Reading a minibinder's interface with a putative transcriptional regulator

A phenylalanine on a helix near the target's C-terminus sits at the heart of this site, surrounded by aromatic side chains from a 93-residue minibinder. The target is a putative transcriptional regulator.

Target sequence: MKDIFKALNDDTRREILELLKKEDLTAGEIADNFRISKPSISHHLDILQRADLISGEKKGQFIHYSINTTILDDVFTWLLTLKK

Starting binder sequence: HIYSDKELEEALEYIRRNAFKALKELLEKERGRPVEFSERMLRMIDALARWFAKWFLEFVRRKKISISKEELYIALFLLRYLFMEAVKEDEDQ

Computed backbone of the complex, before any changes:
Amino acid sequence: MKDIFKALNDDTRREILELLKKEDLTAGEIADNFRISKPSISHHLDILQRADLISGEKKGQFIHYSINTTILDDVFTWLLTLKK
Amino acid sequence: HIYSDKELEEALEYIRRNAFKALKELLEKERGRPVEFSERMLRMIDALARWFAKWFLEFVRRKKISISKEELYIALFLLRYLFMEAVKEDEDQ
Repeated sequence: MKDIFKALNDDTRREILELLKKEDLTAGEIADNFRISKPSISHHLDILQRADLISGEKKGQFIHYSINTTILDDVFTWLLTLKK
Repeated sequence: HIYSDKELEEALEYIRRNAFKALKELLEKERGRPVEFSERMLRMIDALARWFAKWFLEFVRRKKISISKEELYIALFLLRYLFMEAVKEDEDQ
């Protein structure tokens, strides 16, 4: 739980998730959207992946990243079960 | 009831303005010591709470879950607490 919220504590990482919400992307495609270096994007992707918020699948030469909505849905479901 | 973006903003602002003291006291009780939040940390918490609340609203809409005003405010209160905890923990490191 804490790892998810820590991973979300960055503007760039939240924007990466907004991009991946729409479609799966490679690290290069993500980096093009931010005009920052590919190593900087890779660092953010590693943090998101360690928090299980995204997953990567190698498709040909490149890894394609996708959002893992199951983790977020579980958090949202948990929030609803705490009602009075 | 399915909340609008305007209604979500009103709830977020209410929690931001009214819940800080209670949330700070809860966090201090859990950590066993006083905690302080800089203005920068508070801005980060605001951004996180707002962003995540929009995804929460989208989830509720997608699943066609009707929630009460009480349920909305409790969820936003707890979300803010979790982000206060996370931001403070990052700052301490």

That residue is the target's Phe76, which forms a hydrophobic surface with Phe5, Leu8, Leu79 and Leu80, bordered by charged residues. The binder covers it with its second and third helices. All structures and outcomes here are a model's predictions, plausible but untested by experiment. Each step alters the template, meaning the best design so far.

Step 1. What does E70Y do in the binder's third helix?

Prediction: The modelled interface is essentially unchanged, and the template stays. The binder's Glu70 has no lasting contact with the target, and tyrosine only grazes the target's Lys83. The position seems too peripheral for a ring to add much.

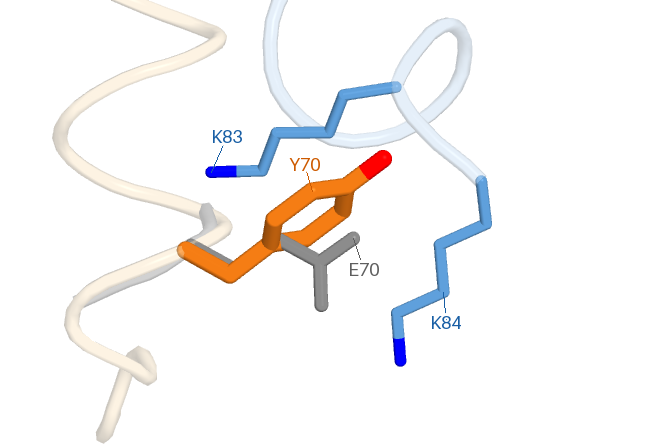
E70Y beside the target's Lys83 and Lys84, with the old side chain gray, the new one orange and target residues blue. The close-ups each come from a single predicted structure, whose polar contacts are dashed; a bond that most other predictions lack is treated as absent in the text.

Step 2. How does the design respond to W55K in the second helix?

Prediction: The modelled interface improves, and this becomes the template. Tryptophan lies against the target's Leu17, Glu18, Lys21, Ile67, Leu72 and Phe76 and hydrogen-bonds to Glu18. Lysine keeps the Phe76 contact and forms a salt bridge with Glu18, though it sits near the like-charged Lys21. Since so much packing is given up, relief from a bulky ring may matter more than the new charge pair. The binder's Trp51 now reaches the target's Leu72.

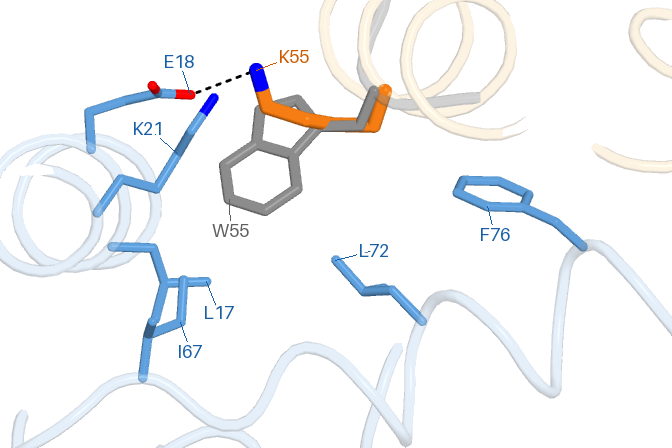
W55K among the target's Leu17, Glu18, Lys21, Ile67, Leu72 and Phe76.

Step 3. What follows from L48K, earlier in the same helix?

Prediction: The modelled interface deteriorates sharply, so Leu48 stays. Leucine rests on the target's Leu8 and Asn9, whereas lysine leaves Leu8 and lies against Asn9 and Arg14. Trading a hydrophobic contact for repulsion from that arginine probably explains the loss.

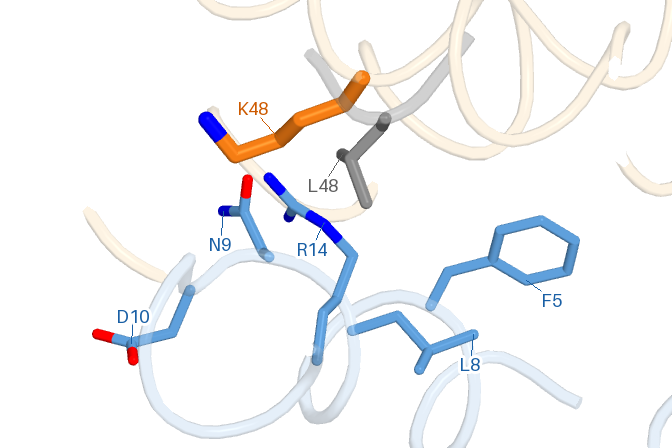
L48K with the target's Leu8, Asn9 and Arg14.

Step 4. What is the effect of E71T in the third helix?

Prediction: The modelled interface deteriorates, and the change is dropped. Glutamate lies along the target's Lys83 and forms a salt bridge with it. Threonine, short and neutral, only brushes the target's Leu80, which suggests that the charge pair is useful.

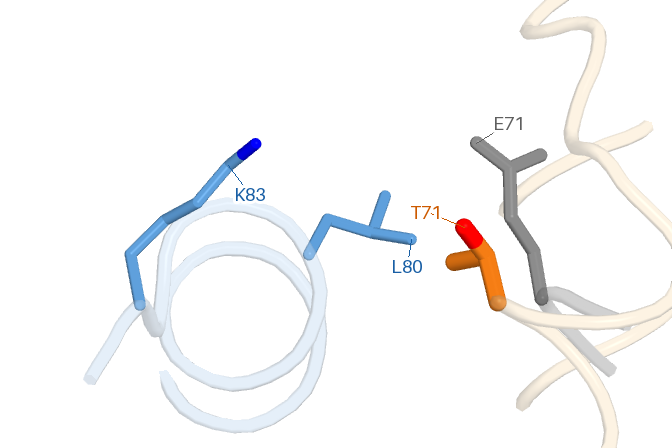
E71T near the target's Leu80 and Lys83.

Step 5. How does M44L+I65M fare, in the second helix and the loop after it?

Prediction: The modelled interface deteriorates greatly, and neither change is kept. Leu44 sits more firmly on the target's Asn9 than methionine does, and Met65 meets the target's Leu80 as isoleucine does. Elsewhere, the binder's Glu89 loses a salt bridge to the target's Lys6. These shifts hardly explain so large a loss, and neither change can be singled out.

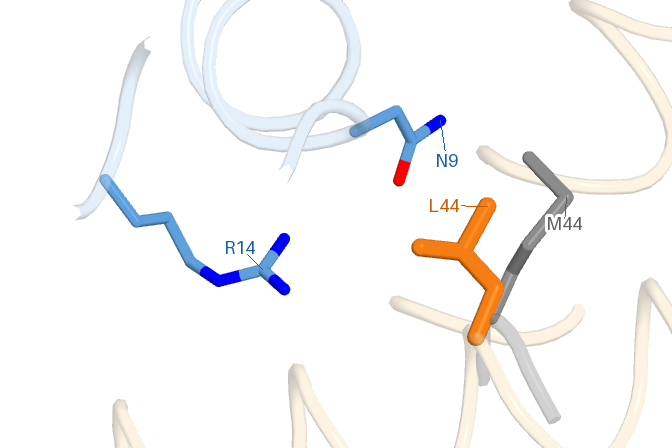
M44L beside the target's Asn9 and Arg14.

Step 6. What comes of L78Y+L82Y in the third helix?

Prediction: The modelled interface holds about level, leaving the template as it is. The binder's position 78 moves from the target's Leu79 to the target's Leu82, while the binder's position 82 stays on the target's Phe5 and Trp78. Packing gained and lost elsewhere may cancel out.

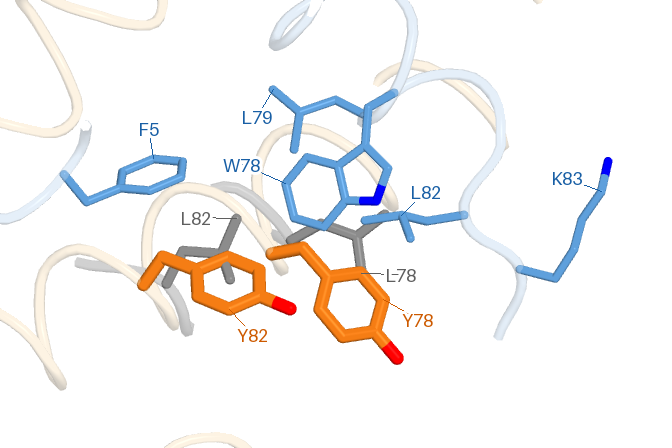
L78Y+L82Y with the target's Phe5, Trp78, Leu79 and Leu82.

Step 7. What happens with F56V+A86Y, one change in each contacting helix?

Prediction: The modelled interface deteriorates badly, and the pair is discarded. Phe56 spans the target's Phe76 and Leu80, but valine reaches only Phe76. Tyr86 extends beyond alanine's contact with the target's Phe5 to Lys6 and Asn9, and the binder's Glu89 loses its salt bridge to that lysine. A hollow in the centre, crowding at the edge, or both could be responsible.

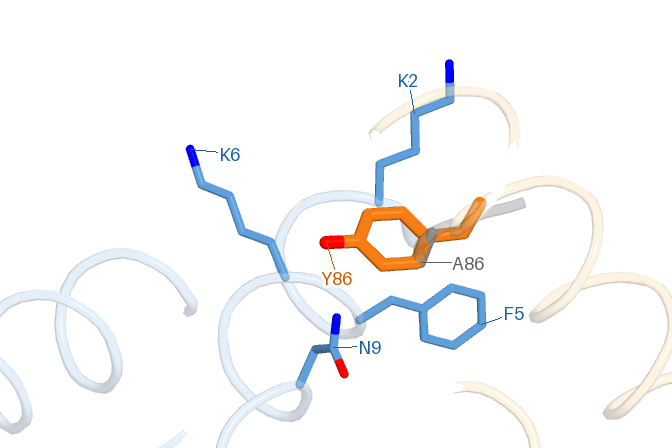
A86Y among the target's Lys2, Phe5, Lys6 and Asn9.

Step 8. Where does A47D, in the second helix, lead?

Prediction: The modelled interface deteriorates steeply, so Ala47 remains. Alanine lightly touches the target's Asp11 and Arg14. Aspartate might be expected to pair with the arginine, but it lands near Asp11 with no salt bridge, making repulsion the likely cause.

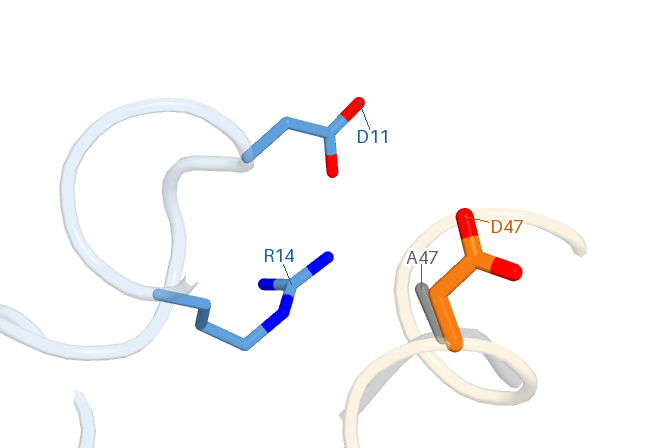
A47D near the target's Asp11 and Arg14.

Step 9. What does E58D do further along that helix?

Prediction: With this change the modelled interface deteriorates, and Glu58 is retained. Both acids form a salt bridge with the target's Lys21, so the contacts alone give no explanation. Glutamate's extra methylene may allow a more comfortable geometry.

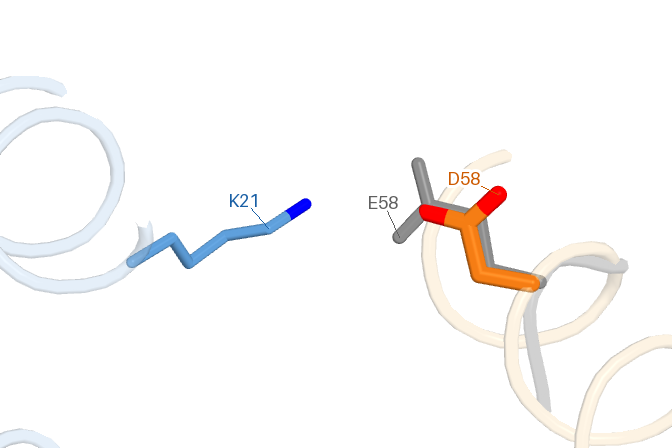
E58D beside the target's Lys21.

Step 10. How does V60L+F83S, in the second and third helices, turn out?

Prediction: The modelled interface improves, and both changes enter the template. Leu60 reaches the target's Leu80, where valine makes no steady contact. Ser83 only skims the target's Phe5, on which phenylalanine rests. Around them, the binder's Phe52, Phe56 and Leu79 gain the target's Ile4, Leu79 and Phe5, respectively, although Phe52 loses the target's Leu72. The helices may settle more snugly, but the credit cannot be divided between the changes.

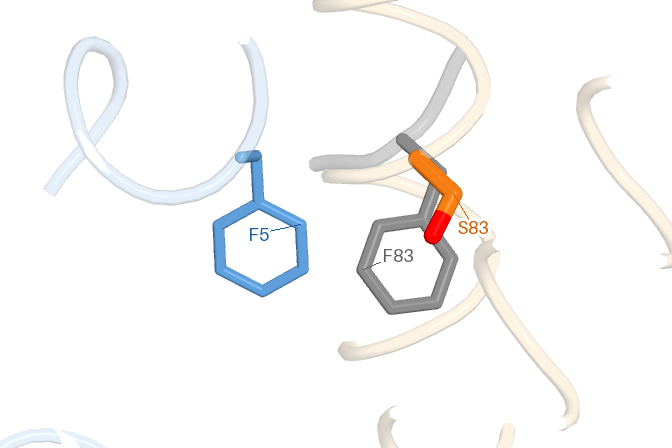
F83S next to the target's Phe5.

Step 11. What about V87Y, late in the third helix?

Prediction: The modelled interface deteriorates, and the template keeps Val87. Valine and tyrosine both merely graze the target's Asn9, so the contacts leave this result unexplained.

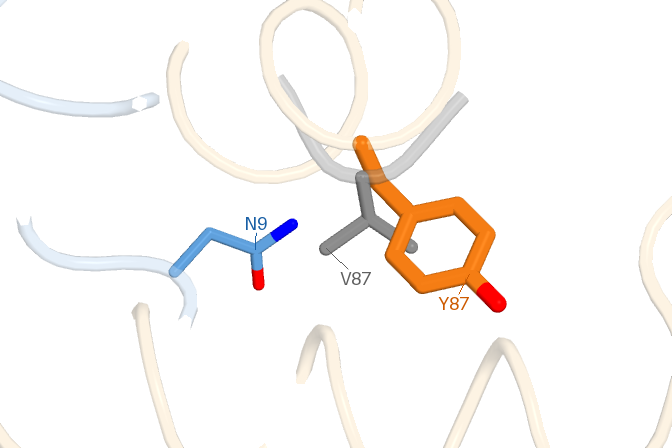
V87Y near the target's Asn9.

Step 12. What results from L60W in the second helix?

Prediction: The modelled interface deteriorates severely, and Leu60 stays. Leucine fits against the target's Leu80, but with tryptophan the binder cannot be placed reliably on the target. The ring may be too large for the space, though there are no dependable contacts to confirm it.

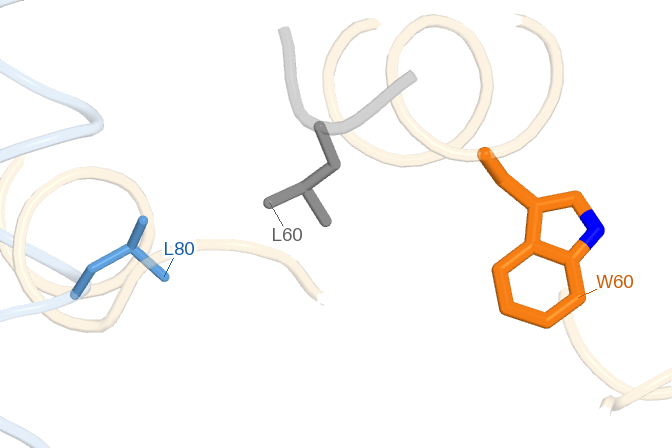
L60W laid onto the template's pose, beside the target's Leu80.

Step 13. How does F52I play out in the middle of the interface?

Prediction: Little changes in the modelled interface, and Phe52 is retained. Isoleucine keeps phenylalanine's contacts with the target's Phe5, Leu8 and Phe76 but misses Ile4, and the binder's Phe56 loses the target's Leu79. Hydrophobic bulk appears sufficient here without an aromatic ring.

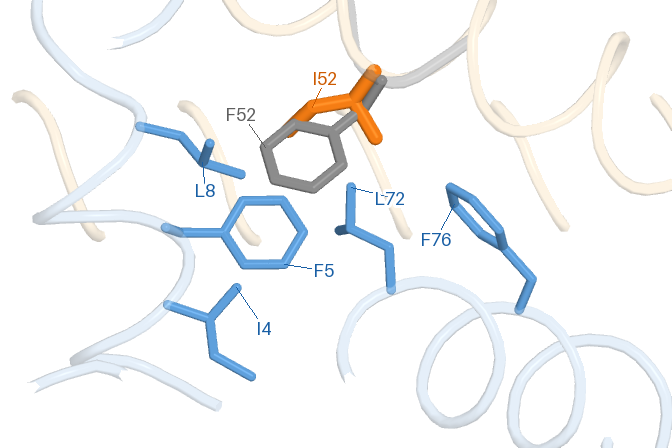
F52I among the target's Ile4, Phe5, Leu8, Leu72 and Phe76.

Step 14. What do the neighbouring changes K55R+F56D produce?

Prediction: The modelled interface deteriorates drastically, and neither is carried forward. In the template, Lys55 pairs with the target's Glu18, and Phe56 covers the target's Phe76, Leu79 and Leu80. The variant has no trustworthy bound position. Arginine preserves the charge, so an aspartate facing a hydrophobic patch is the likelier problem, but it is not tested alone.

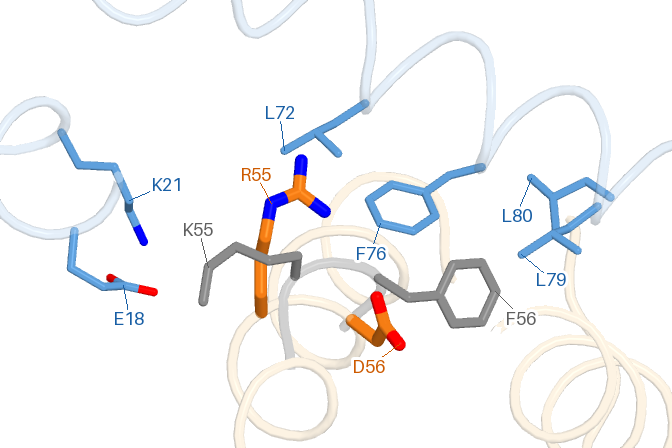
K55R+F56D laid onto the template's pose, with the target's Glu18, Lys21, Phe76, Leu79 and Leu80.

Step 15. What is the outcome of I65L+L82Y, in the loop and third helix?

Prediction: The modelled interface stays about the same, and the template stands. The binder's Tyr82 keeps leucine's contacts with the target's Met1 and Phe5 and adds Trp78. Meanwhile, Leu65 meets the target's Leu80 more loosely than isoleucine does, and the binder's Leu60 loses it. Gains and losses may offset each other.

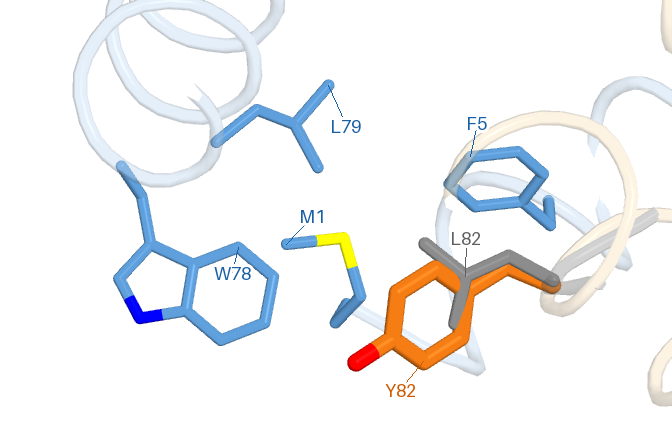
L82Y with the target's Met1, Phe5, Trp78 and Leu79.

Step 16. How does the design respond to F52I+K55G in the second helix?

Prediction: The modelled interface holds roughly steady, and the pair is not adopted. Ile52 again keeps the target's Phe5, Leu8 and Phe76 while losing Ile4. Gly55 scarcely reaches the target's Phe76 and gives up both the salt bridge to Glu18 and the like-charge approach to Lys21. As F52I alone is neutral, lysine seems dispensable, which supports the idea that W55K helps mainly by removing tryptophan.

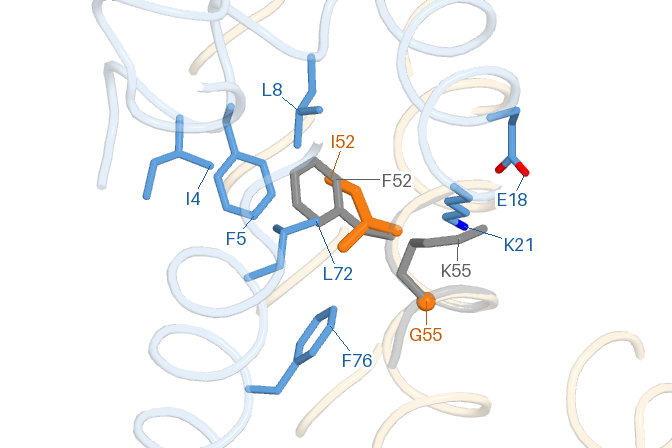
F52I+K55G with the target's Ile4, Phe5, Leu8, Glu18, Lys21 and Phe76.

The best design overall is the template from step 10, carrying W55K+V60L+F83S. Its modelled interface improves greatly on the start and is predicted with confidence.

Final binder sequence: HIYSDKELEEALEYIRRNAFKALKELLEKERGRPVEFSERMLRMIDALARWFAKKFLEFLRRKKISISKEELYIALFLLRYLSMEAVKEDEDQ

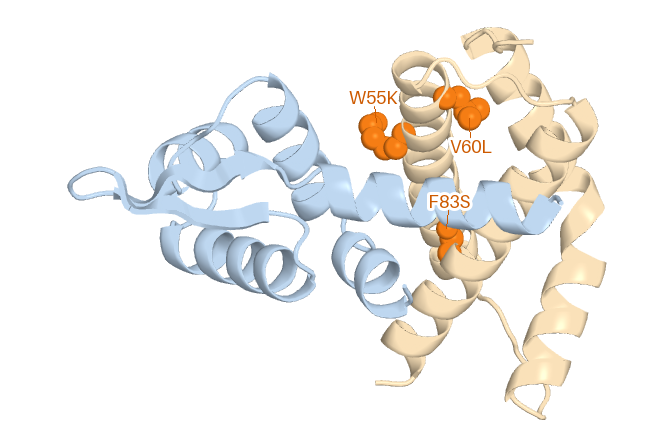
The whole final complex, with the target pale blue, the binder pale orange and the side chains that differ from the start as orange spheres.

The predictions favor a hydrophobic centre of well-fitted side chains. The binder's Leu48, Trp51 and Phe52 surround the target's Leu8, while the binder's Phe56, Phe59, Leu60 and Ile65 cover the patch around the target's Phe76 and Leu80. Binder leucines 78, 79 and 82 extend the cover across the target's Phe5 and Leu79. Binder position 52 tolerates isoleucine, position 82 tolerates tyrosine in the pairs tried, and serine at 83 does well alongside Leu60. At 55, lysine or even glycine appears preferable to tryptophan.

At the rim, the predictions favor glutamates at binder positions 58 and 71, facing the target's Lys21 and Lys83. The binder's Arg62 and Glu89 also pair with the target's Asp73 and Lys2, though neither is varied. The things to avoid are lysine at binder position 48 near the target's Arg14, aspartate at 47 near the target's Asp11, large rings at 60 and 87 and, on the weaker evidence of paired changes, a small or charged residue at 56.